# Side-chain replacements in a minibinder against a LytTR-type domain

Target, an HTH LytTR-type domain-containing protein from Salinivirgaceae: MAKDNKLGSLKMRCEYNQISVPFETIMYIESNKEYVTVHTPREKIVCNTPLRLLLYELPQNLFIQTHRNYVVAISQIEALEPSRITLINKEKVPLSKSFRKPLIDTLMEMGVIDRGF

Starting design, a 92-residue minibinder: QIDPNLSPKEMSRRLLNIIKARAKEVVEARKRAEKKGLGDYQDEEVIEARRLFLAAFHAYDTYRAEYGVEETPQEKKERKAANKAFFRVPFQ

Modelled complex:
């Protein structure tokens, strides 16, 4: 806890407050029109902000977009299929065609996988 | 954090060694949790070990980017091996 506490947090303005969510607790973020939902193991945080603004706040080596409405923590991916991703908690997140190659390239560069589909 | 008097290459090497140690800790914590029937989000040792790995992983990447440090082929191999041990993406 005390050592290496500098991973950082996602900061979001939600109505009258700024909410801070530690990056290590975020499993994935989904967009529902006017709102995003940040999924963590303990809670779901709903915030009236567009996903595109949050993308600027998310470290690219920790998070990757899988669909125009979904961003996933790379550490939460348990399985890859051509059109969806299974997370460690068994939830499934869509993987759309245009996001597939960037995801595979990133995972290969990280050494997480050896080849794509 | 490590002593800031280290050269960028020395600091980068130290951060890589921390990543490797953290990856080993995650693997061992998962083994103990599995014996208890607990998953990654149920066992507090695994939760903390994962947090420490992610912090080290992120610190290494940001340090190298900030100070312009390139990995040697051996260092890249070590980093990828640590990542493969931590991340649970099975080979398809």
């Amino acid at each position: 806890m005390a050592k290496d506490n500098k991973l950082g947090s996602l900061k979001m303005r939600c109505e009258y407050n700024q909410i801070s969510v530690p990056f290590e607790t975020i499993m994935y973020i989904e967009s529902n029109k006017e709102y995003v939902t940040v999924h963590t193991p303990r809670e779901k945080i709903v915030c009236n902000t567009p996903l595109r603004l949050l993308l600027y706040e998310l470290p690219q080596n920790l998070f990757i977009q899988t669909h125009r409405n979904y961003v996933v923590a790379i550490s939460q991916i348990e399985a890859l299929e051509p059109s969806r991703i299974t997370l460690i908690n068994k939830e499934k997140v869509p993987l759309s065609k245009s996001f597939r190659k960037p995801l595979i390239d990133t995972l290969m560069e990280m050494g997480v996988i050896d080849r794509g589909f | 954090q490590i002593d800031p008097n280290l050269s960028p290459k020395e600091m980068s090497r130290r951060l890589l060694n921390i990543i490797k140690a953290r990856a080993k800790e995650v693997v061992e914590a998962r083994k103990r949790a599995e014996k208890k029937g607990l998953g990654d989000y149920q066992d507090e040792e695994v939760i903390e070990a994962r947090r420490l790995f992610l912090a080290a992983f992120h610190a290494y990447d940001t340090y190298r980017a900030e100070y312009g440090v390139e990995e040697t082929p051996q260092e890249k191999k070590e980093r990828k091996a640590a990542n493969k041990a931590f991340f649970r993406v099975p080979f398809q």

The site combines the target's Leu7, Glu24 and the loop around Asn61 with the stretch from Ile74 to Glu81 and the C-terminal region around Met110. The binder approaches it mainly through helix 2, helix 3 and the tail that follows. All structures and binding effects described here are computed, not measured. Each trial makes one replacement in the current lead, initially the starting design.

## Trial 1: Arg88 to Asn

Replacing Arg88 with Asn lowers the binder's predicted affinity, and the starting design remains the lead. This tail arginine only grazes the target's Ile77, Glu78 and Ile88, and asparagine makes no lasting contact. Although the binder's Lys76 and Lys84 gain interactions, its Phe87, Val89 and Pro90 lose packing against the target's Met110, Leu80 and Glu78, respectively. The cost may therefore lie in how the surrounding tail sits.

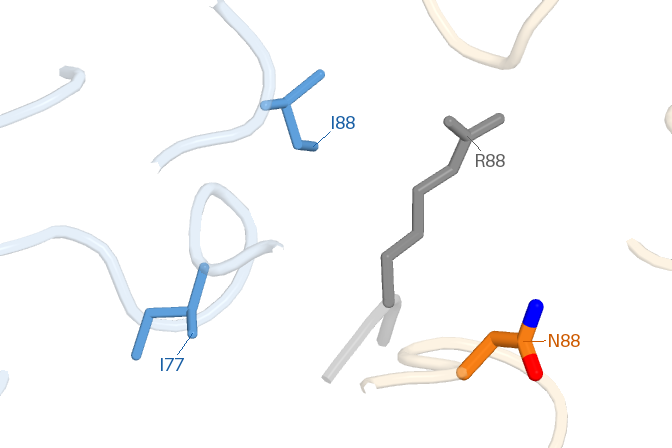
Arg88 to Asn near the target's Ile77 and Ile88, with the old side chain in gray, the new one in orange and target residues in blue. In every panel, a dashed line is a polar contact in that particular model; the text follows the consensus of the predictions, so the two can differ.

## Trial 2: Lys80 to Ile

With Lys80 changed to Ile, the binder is predicted to bind about as well as before, so the lead is unchanged. From helix 3, lysine lies against the target's Glu109, Met110 and Gly111, whereas isoleucine reaches only Gly111. The binder's Arg79 also loses its salt bridge to Glu109. These contacts appear to contribute little.

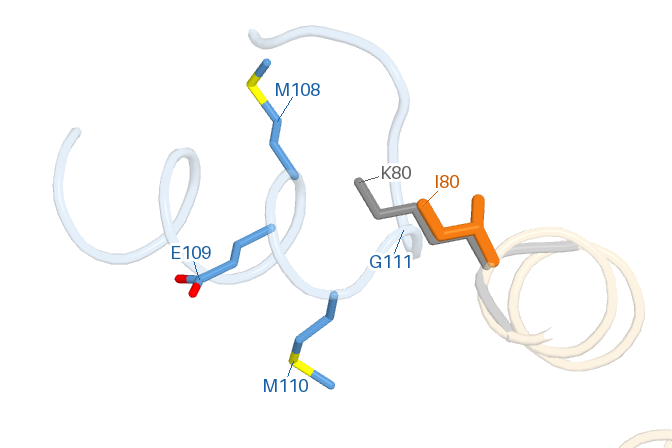
Lys80 to Ile, with the target's Met108, Glu109, Met110 and Gly111.

## Trial 3: Ala55 to Val

The Ala55 to Val variant looks like a better binder in the prediction and becomes the current lead. Alanine, on helix 2, scarcely reaches the target's Leu7. Valine's two additional methyl groups let it rest against Asn5, Lys6 and Leu7. It probably fills a small gap beside the leucine, enough to outweigh lost packing between the binder's Pro90 and the target's Glu78.

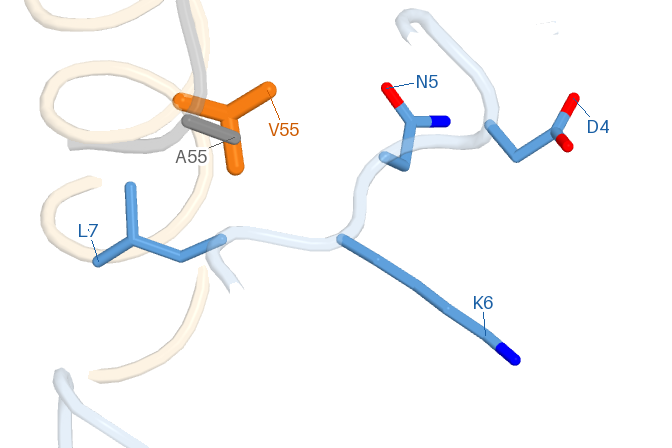
Ala55 to Val, with the target's Asp4, Asn5, Lys6 and Leu7.

## Trial 4: Ile19 to Leu

The Ile19 to Leu replacement leaves the modelled interaction essentially alone and is not kept. Neither side chain makes a sustained contact with the target from this helix 1 position. Exchanging hydrophobic isomers away from the interface plausibly changes little, although the binder's Val89 loses contact with the target's Leu80.

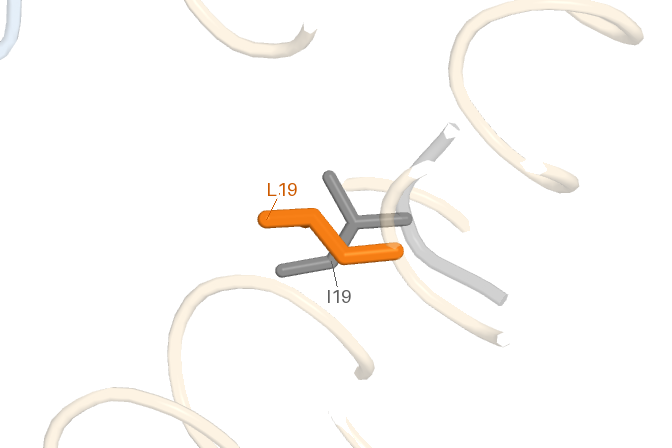
Ile19 to Leu, with no target residue near enough to be drawn.

## Trial 5: Arg51 to Glu

When Arg51 is replaced with Glu, predicted affinity falls sharply, and the lead stands. In the current lead, this helix 2 arginine lies against the target's Glu24 and donates a hydrogen bond to the backbone of Asn5. Glutamate loses that bond and brings a negative charge close to Glu24, making repulsion a likely cause. Farther away, the binder's Lys80 and Phe87 lose contact with the target's Met110, and new contacts from Lys80 and Lys84 do not compensate.

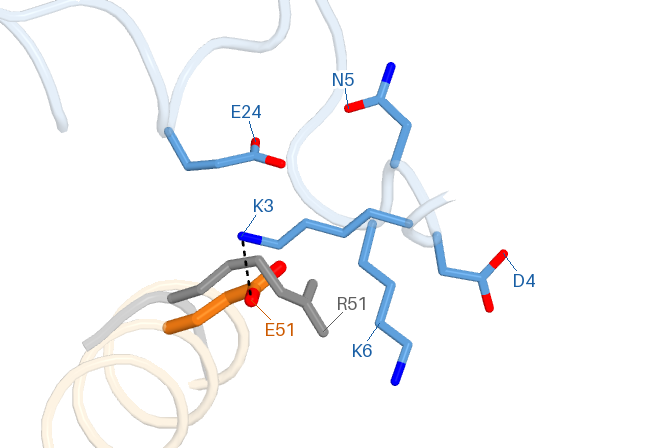
Arg51 to Glu, with target residues including Asn5 and Glu24.

## Trial 6: Lys80 to Glu

Changing Lys80 to Glu makes no appreciable difference to computed binding, and lysine stays. Glutamate retains contact with the target's Gly111 but gives up Met110. Since positive, hydrophobic and negative side chains all fare similarly here, the target seems to ask little of this position.

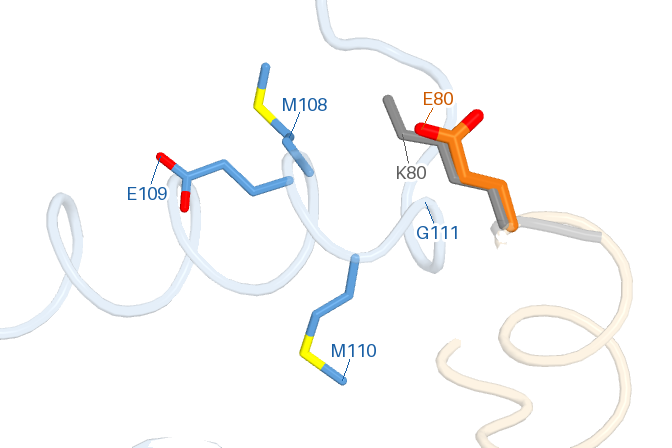
Lys80 to Glu, with the target's Met108, Glu109, Met110 and Gly111.

## Trial 7: Phe57 to His

The Phe57 to His variant is predicted to be a worse binder than the current lead and is set aside. Phenylalanine extends from helix 2 to meet the target's Asn61, Leu62 and Met110, while histidine holds none of these contacts. Nearby, the binder's His58 and Asp61 lose packing against the target's Pro59 and Asn61, respectively. A smaller, more polar ring is presumably a poor match for the oily leucine and methionine side chains.

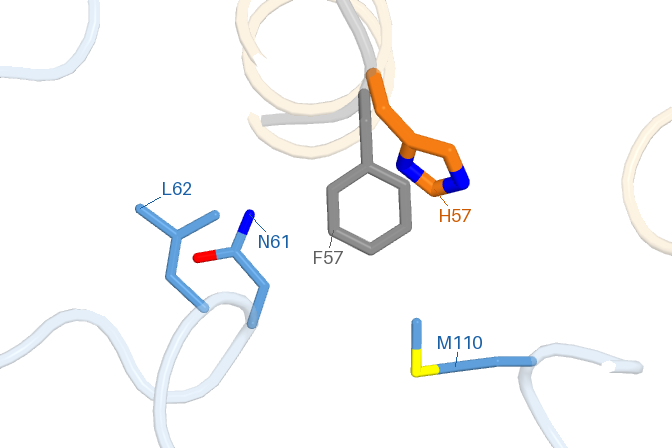
Phe57 to His, with the target's Asn61, Leu62 and Met110.

## Trial 8: Val55 to Gln

The effect of Val55 to Gln is to weaken the predicted interaction, so valine is retained. Glutamine touches the target's Lys6 but loses Asn5 and Leu7. The binder's Arg51 also loses its hydrogen bond to the Asn5 backbone, and Arg79 its salt bridge to Glu109. Extra length alone does not seem to help: a flexible, polar side chain probably fits beside Leu7 less well than a compact, nonpolar one.

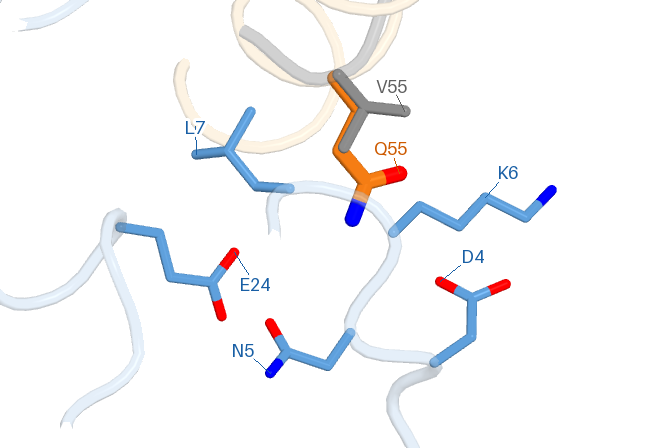
Val55 to Gln, with target residues including Asn5, Lys6 and Leu7.

## Trial 9: Leu38 to Lys

With Leu38 replaced by Lys, predicted affinity holds steady, and the current lead is kept. This loop position has no persistent contact with the target in either form, which probably explains why it tolerates a switch from hydrophobic to charged.

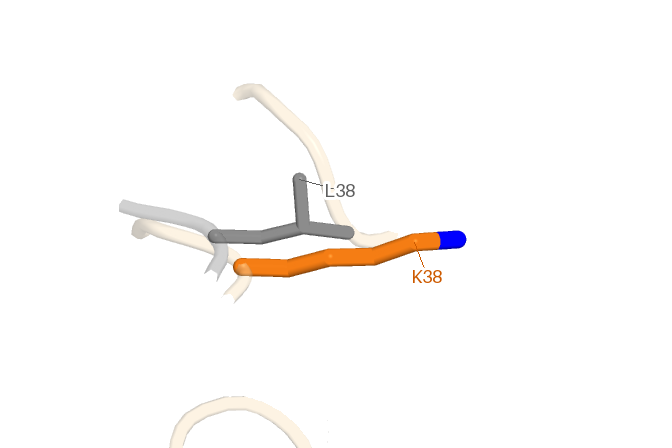
Leu38 to Lys, with no target residue within drawing range.

## Trial 10: Phe91 to Asp

Substituting Asp for Phe91 is expected to leave binding about the same, and the replacement is not adopted. In the current lead, this tail phenylalanine nestles against the target's Leu80, Ile104 and Phe117. Aspartate gives up that hydrophobic packing and sits near the like-charged Asp114. Both changes would ordinarily be unfavorable, so the contacts do not explain the neutral result.

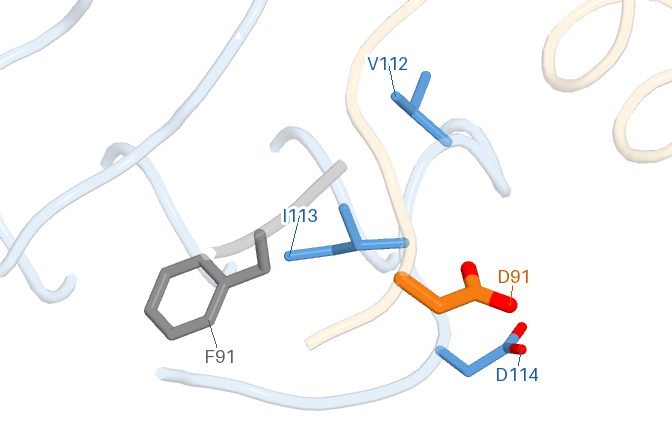
Phe91 to Asp, with the old binder laid onto the new pose and the target's Val112, Ile113 and Asp114 drawn.

## Trial 11: Lys84 to Arg

The Lys84 to Arg variant appears to be a weaker binder in the model, and lysine is kept. Both side chains form a salt bridge from helix 3 to the target's Asp114, and arginine adds packing against it. However, the binder's Lys80 and Phe87 lose contact with the target's Met110, while Arg79 trades its Glu109 salt bridge for a hydrogen bond to the Met110 backbone. The bulkier guanidinium group may unsettle its neighbors even though the charge is preserved.

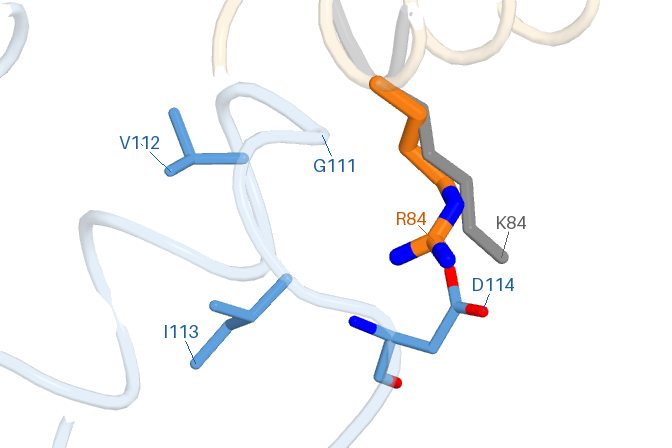
Lys84 to Arg, with the target's Gly111, Val112, Ile113 and Asp114.

## Trial 12: Phe87 to Trp

The Phe87 to Trp replacement strengthens the predicted interaction and is carried forward alongside Val55. At the start of the tail, phenylalanine sits against the target's Ile74, Ser75, Met110 and Val112. Tryptophan keeps all these contacts and adds a hydrogen bond to the backbone of Ile74. Its indole ring offers both a broad nonpolar face and an NH donor, which probably accounts for the gain, even as the binder's Val89 loses contact with the target's Ile77 and Leu80.

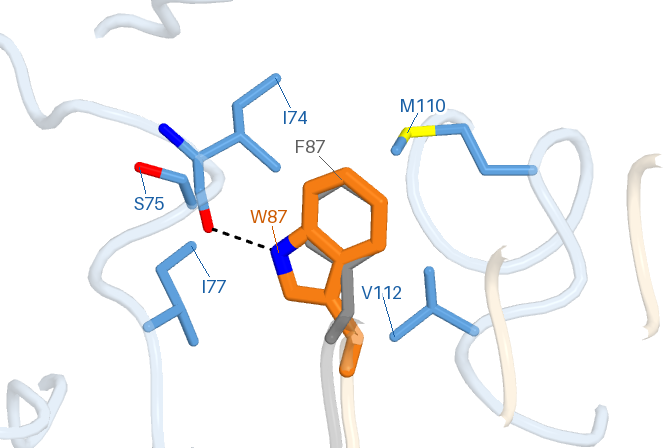
Phe87 to Trp, with target residues including Ile74, Ser75, Met110 and Val112.

## Trial 13: Arg79 to Tyr

On replacing Arg79 with Tyr, computed affinity stays roughly level, and the lead does not change. Arginine, on helix 3, forms a salt bridge with the target's Glu109, whereas tyrosine merely brushes Met110. The binder's Val89 regains contact with the target's Ile77. The salt bridge seems dispensable, consistent with its disappearance in the neutral Lys80 to Ile trial.

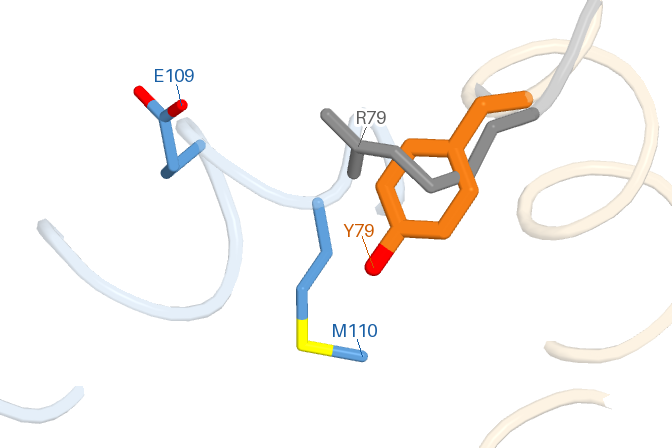
Arg79 to Tyr, with the target's Glu109 and Met110.

## Trial 14: Val55 to Ala

Returning Val55 to Ala makes the binder bind less well in the prediction, so valine stays. In the current lead, valine contacts the target's Asn5 and Leu7, while alanine keeps only Asn5. Valine is thus favored with either Phe or Trp at binder position 87. Both alanine and glutamine lack firm packing against Leu7, which points to that contact as the source of valine's advantage.

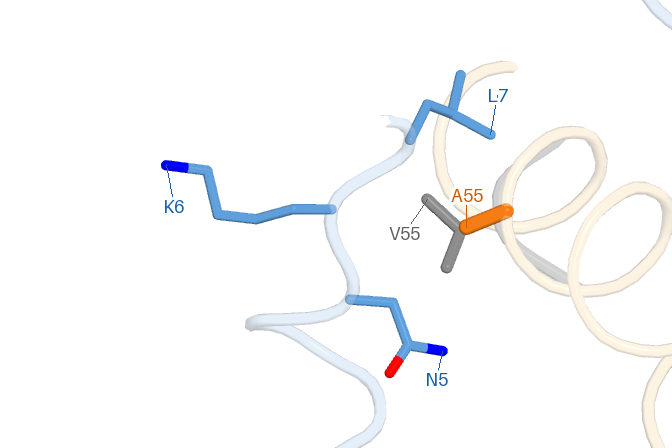
Val55 to Ala, with the target's Asn5, Lys6 and Leu7.

## Trial 15: Phe86 to Leu

The Phe86 to Leu variant is predicted to be a far worse binder than the current lead and is discarded. Phenylalanine, on helix 3, rests against the target's Ser75, and leucine makes no stable contact. This loss alone hardly explains so large a penalty. The ring may also help hold the binder's shape next to Trp87, but the interface contacts cannot establish that.

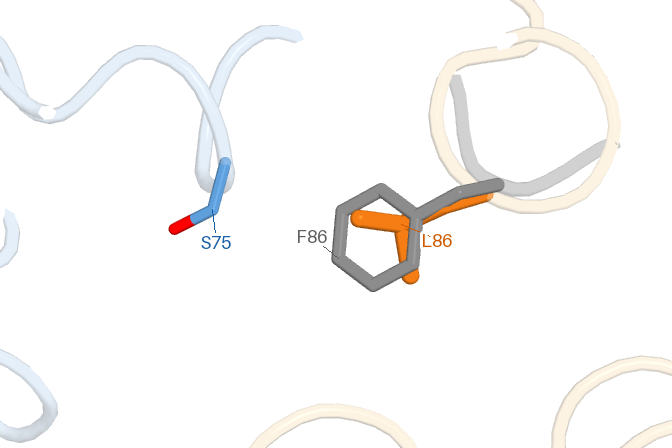
Phe86 to Leu, with the target's Ser75.

## Trial 16: Arg51 to Lys

The Arg51 to Lys replacement has little effect on the modelled interaction, and arginine is retained. Lysine preserves the packing against the target's Glu24 and forms a salt bridge with it, without a net gain. Set beside the large penalty for glutamate, this suggests that charge matters more here than the exact shape of the side chain.

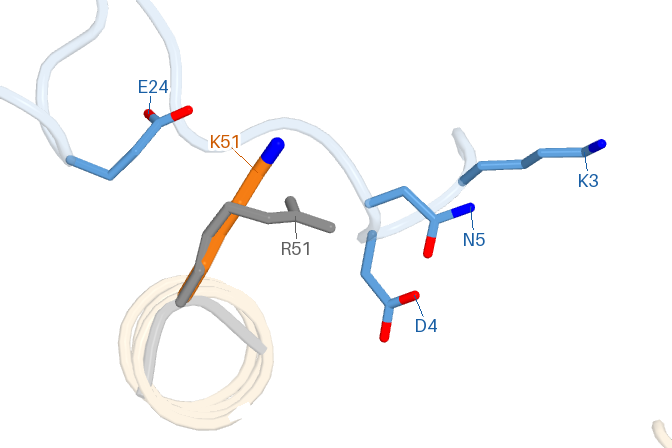
Arg51 to Lys, with target residues including Asn5 and Glu24.

## Trial 17: Pro90 to Arg

Replacing Pro90 with Arg raises predicted affinity, and the variant becomes the current lead. Proline, in the tail, rests on the target's Ala79. Arginine keeps that contact, forms a salt bridge with Glu78 and makes backbone-to-backbone hydrogen bonds with Glu78 and Leu80. Proline lacks a backbone NH and restricts the chain, so its removal probably lets the tail pair with this target strand. The binder's Val89 also regains the target's Ile77 and Leu80, and Lys84 gains Val112. The contributions of backbone and charge cannot be separated here.

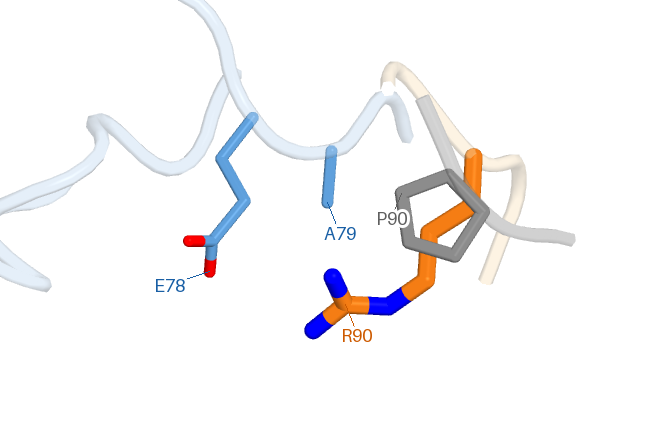
Pro90 to Arg, with the target's Glu78 and Ala79.

## The resulting design

The best design overall carries Ala55 to Val, Phe87 to Trp and Pro90 to Arg. It is predicted to bind far better than the starting design, and its interface is modelled with confidence.

Final sequence: QIDPNLSPKEMSRRLLNIIKARAKEVVEARKRAEKKGLGDYQDEEVIEARRLFLVAFHAYDTYRAEYGVEETPQEKKERKAANKAFWRVRFQ

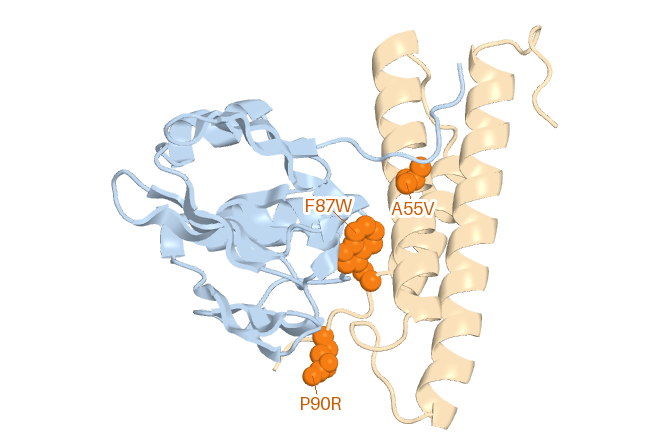
The whole final complex, with the target in pale blue, the binder in pale orange and the side chains that differ from the start as orange spheres.

## What the target wants from a binder

On the binder's helix 2, the predictions favor Arg or Lys at position 51 facing the target's Glu24, compact nonpolar Val at 55 against Leu7, and Phe at 57 against Leu62 and Met110. On helix 3, they favor Lys at 84 paired with the target's Asp114, and Phe at 86 beside Ser75.

In the tail, they favor Trp at 87, which combines hydrophobic packing with a hydrogen bond to the target's Ile74 backbone. Arg is preferred to Asn at 88, and to Pro at 90, where it offers the target's Glu78 both backbone pairing and an opposite charge.

Binder positions 19, 38, 79, 80 and 91 tolerate the replacements tried. Leu54, His58, Asp61, Asn83 and Val89 also contact the target, but their preferences are untested.

The largest predicted penalties come from a negative charge at 51 and from Leu in place of the ring at 86. The predictions also argue against Ala or Gln at 55, His at 57, and the seemingly conservative Arg at 84.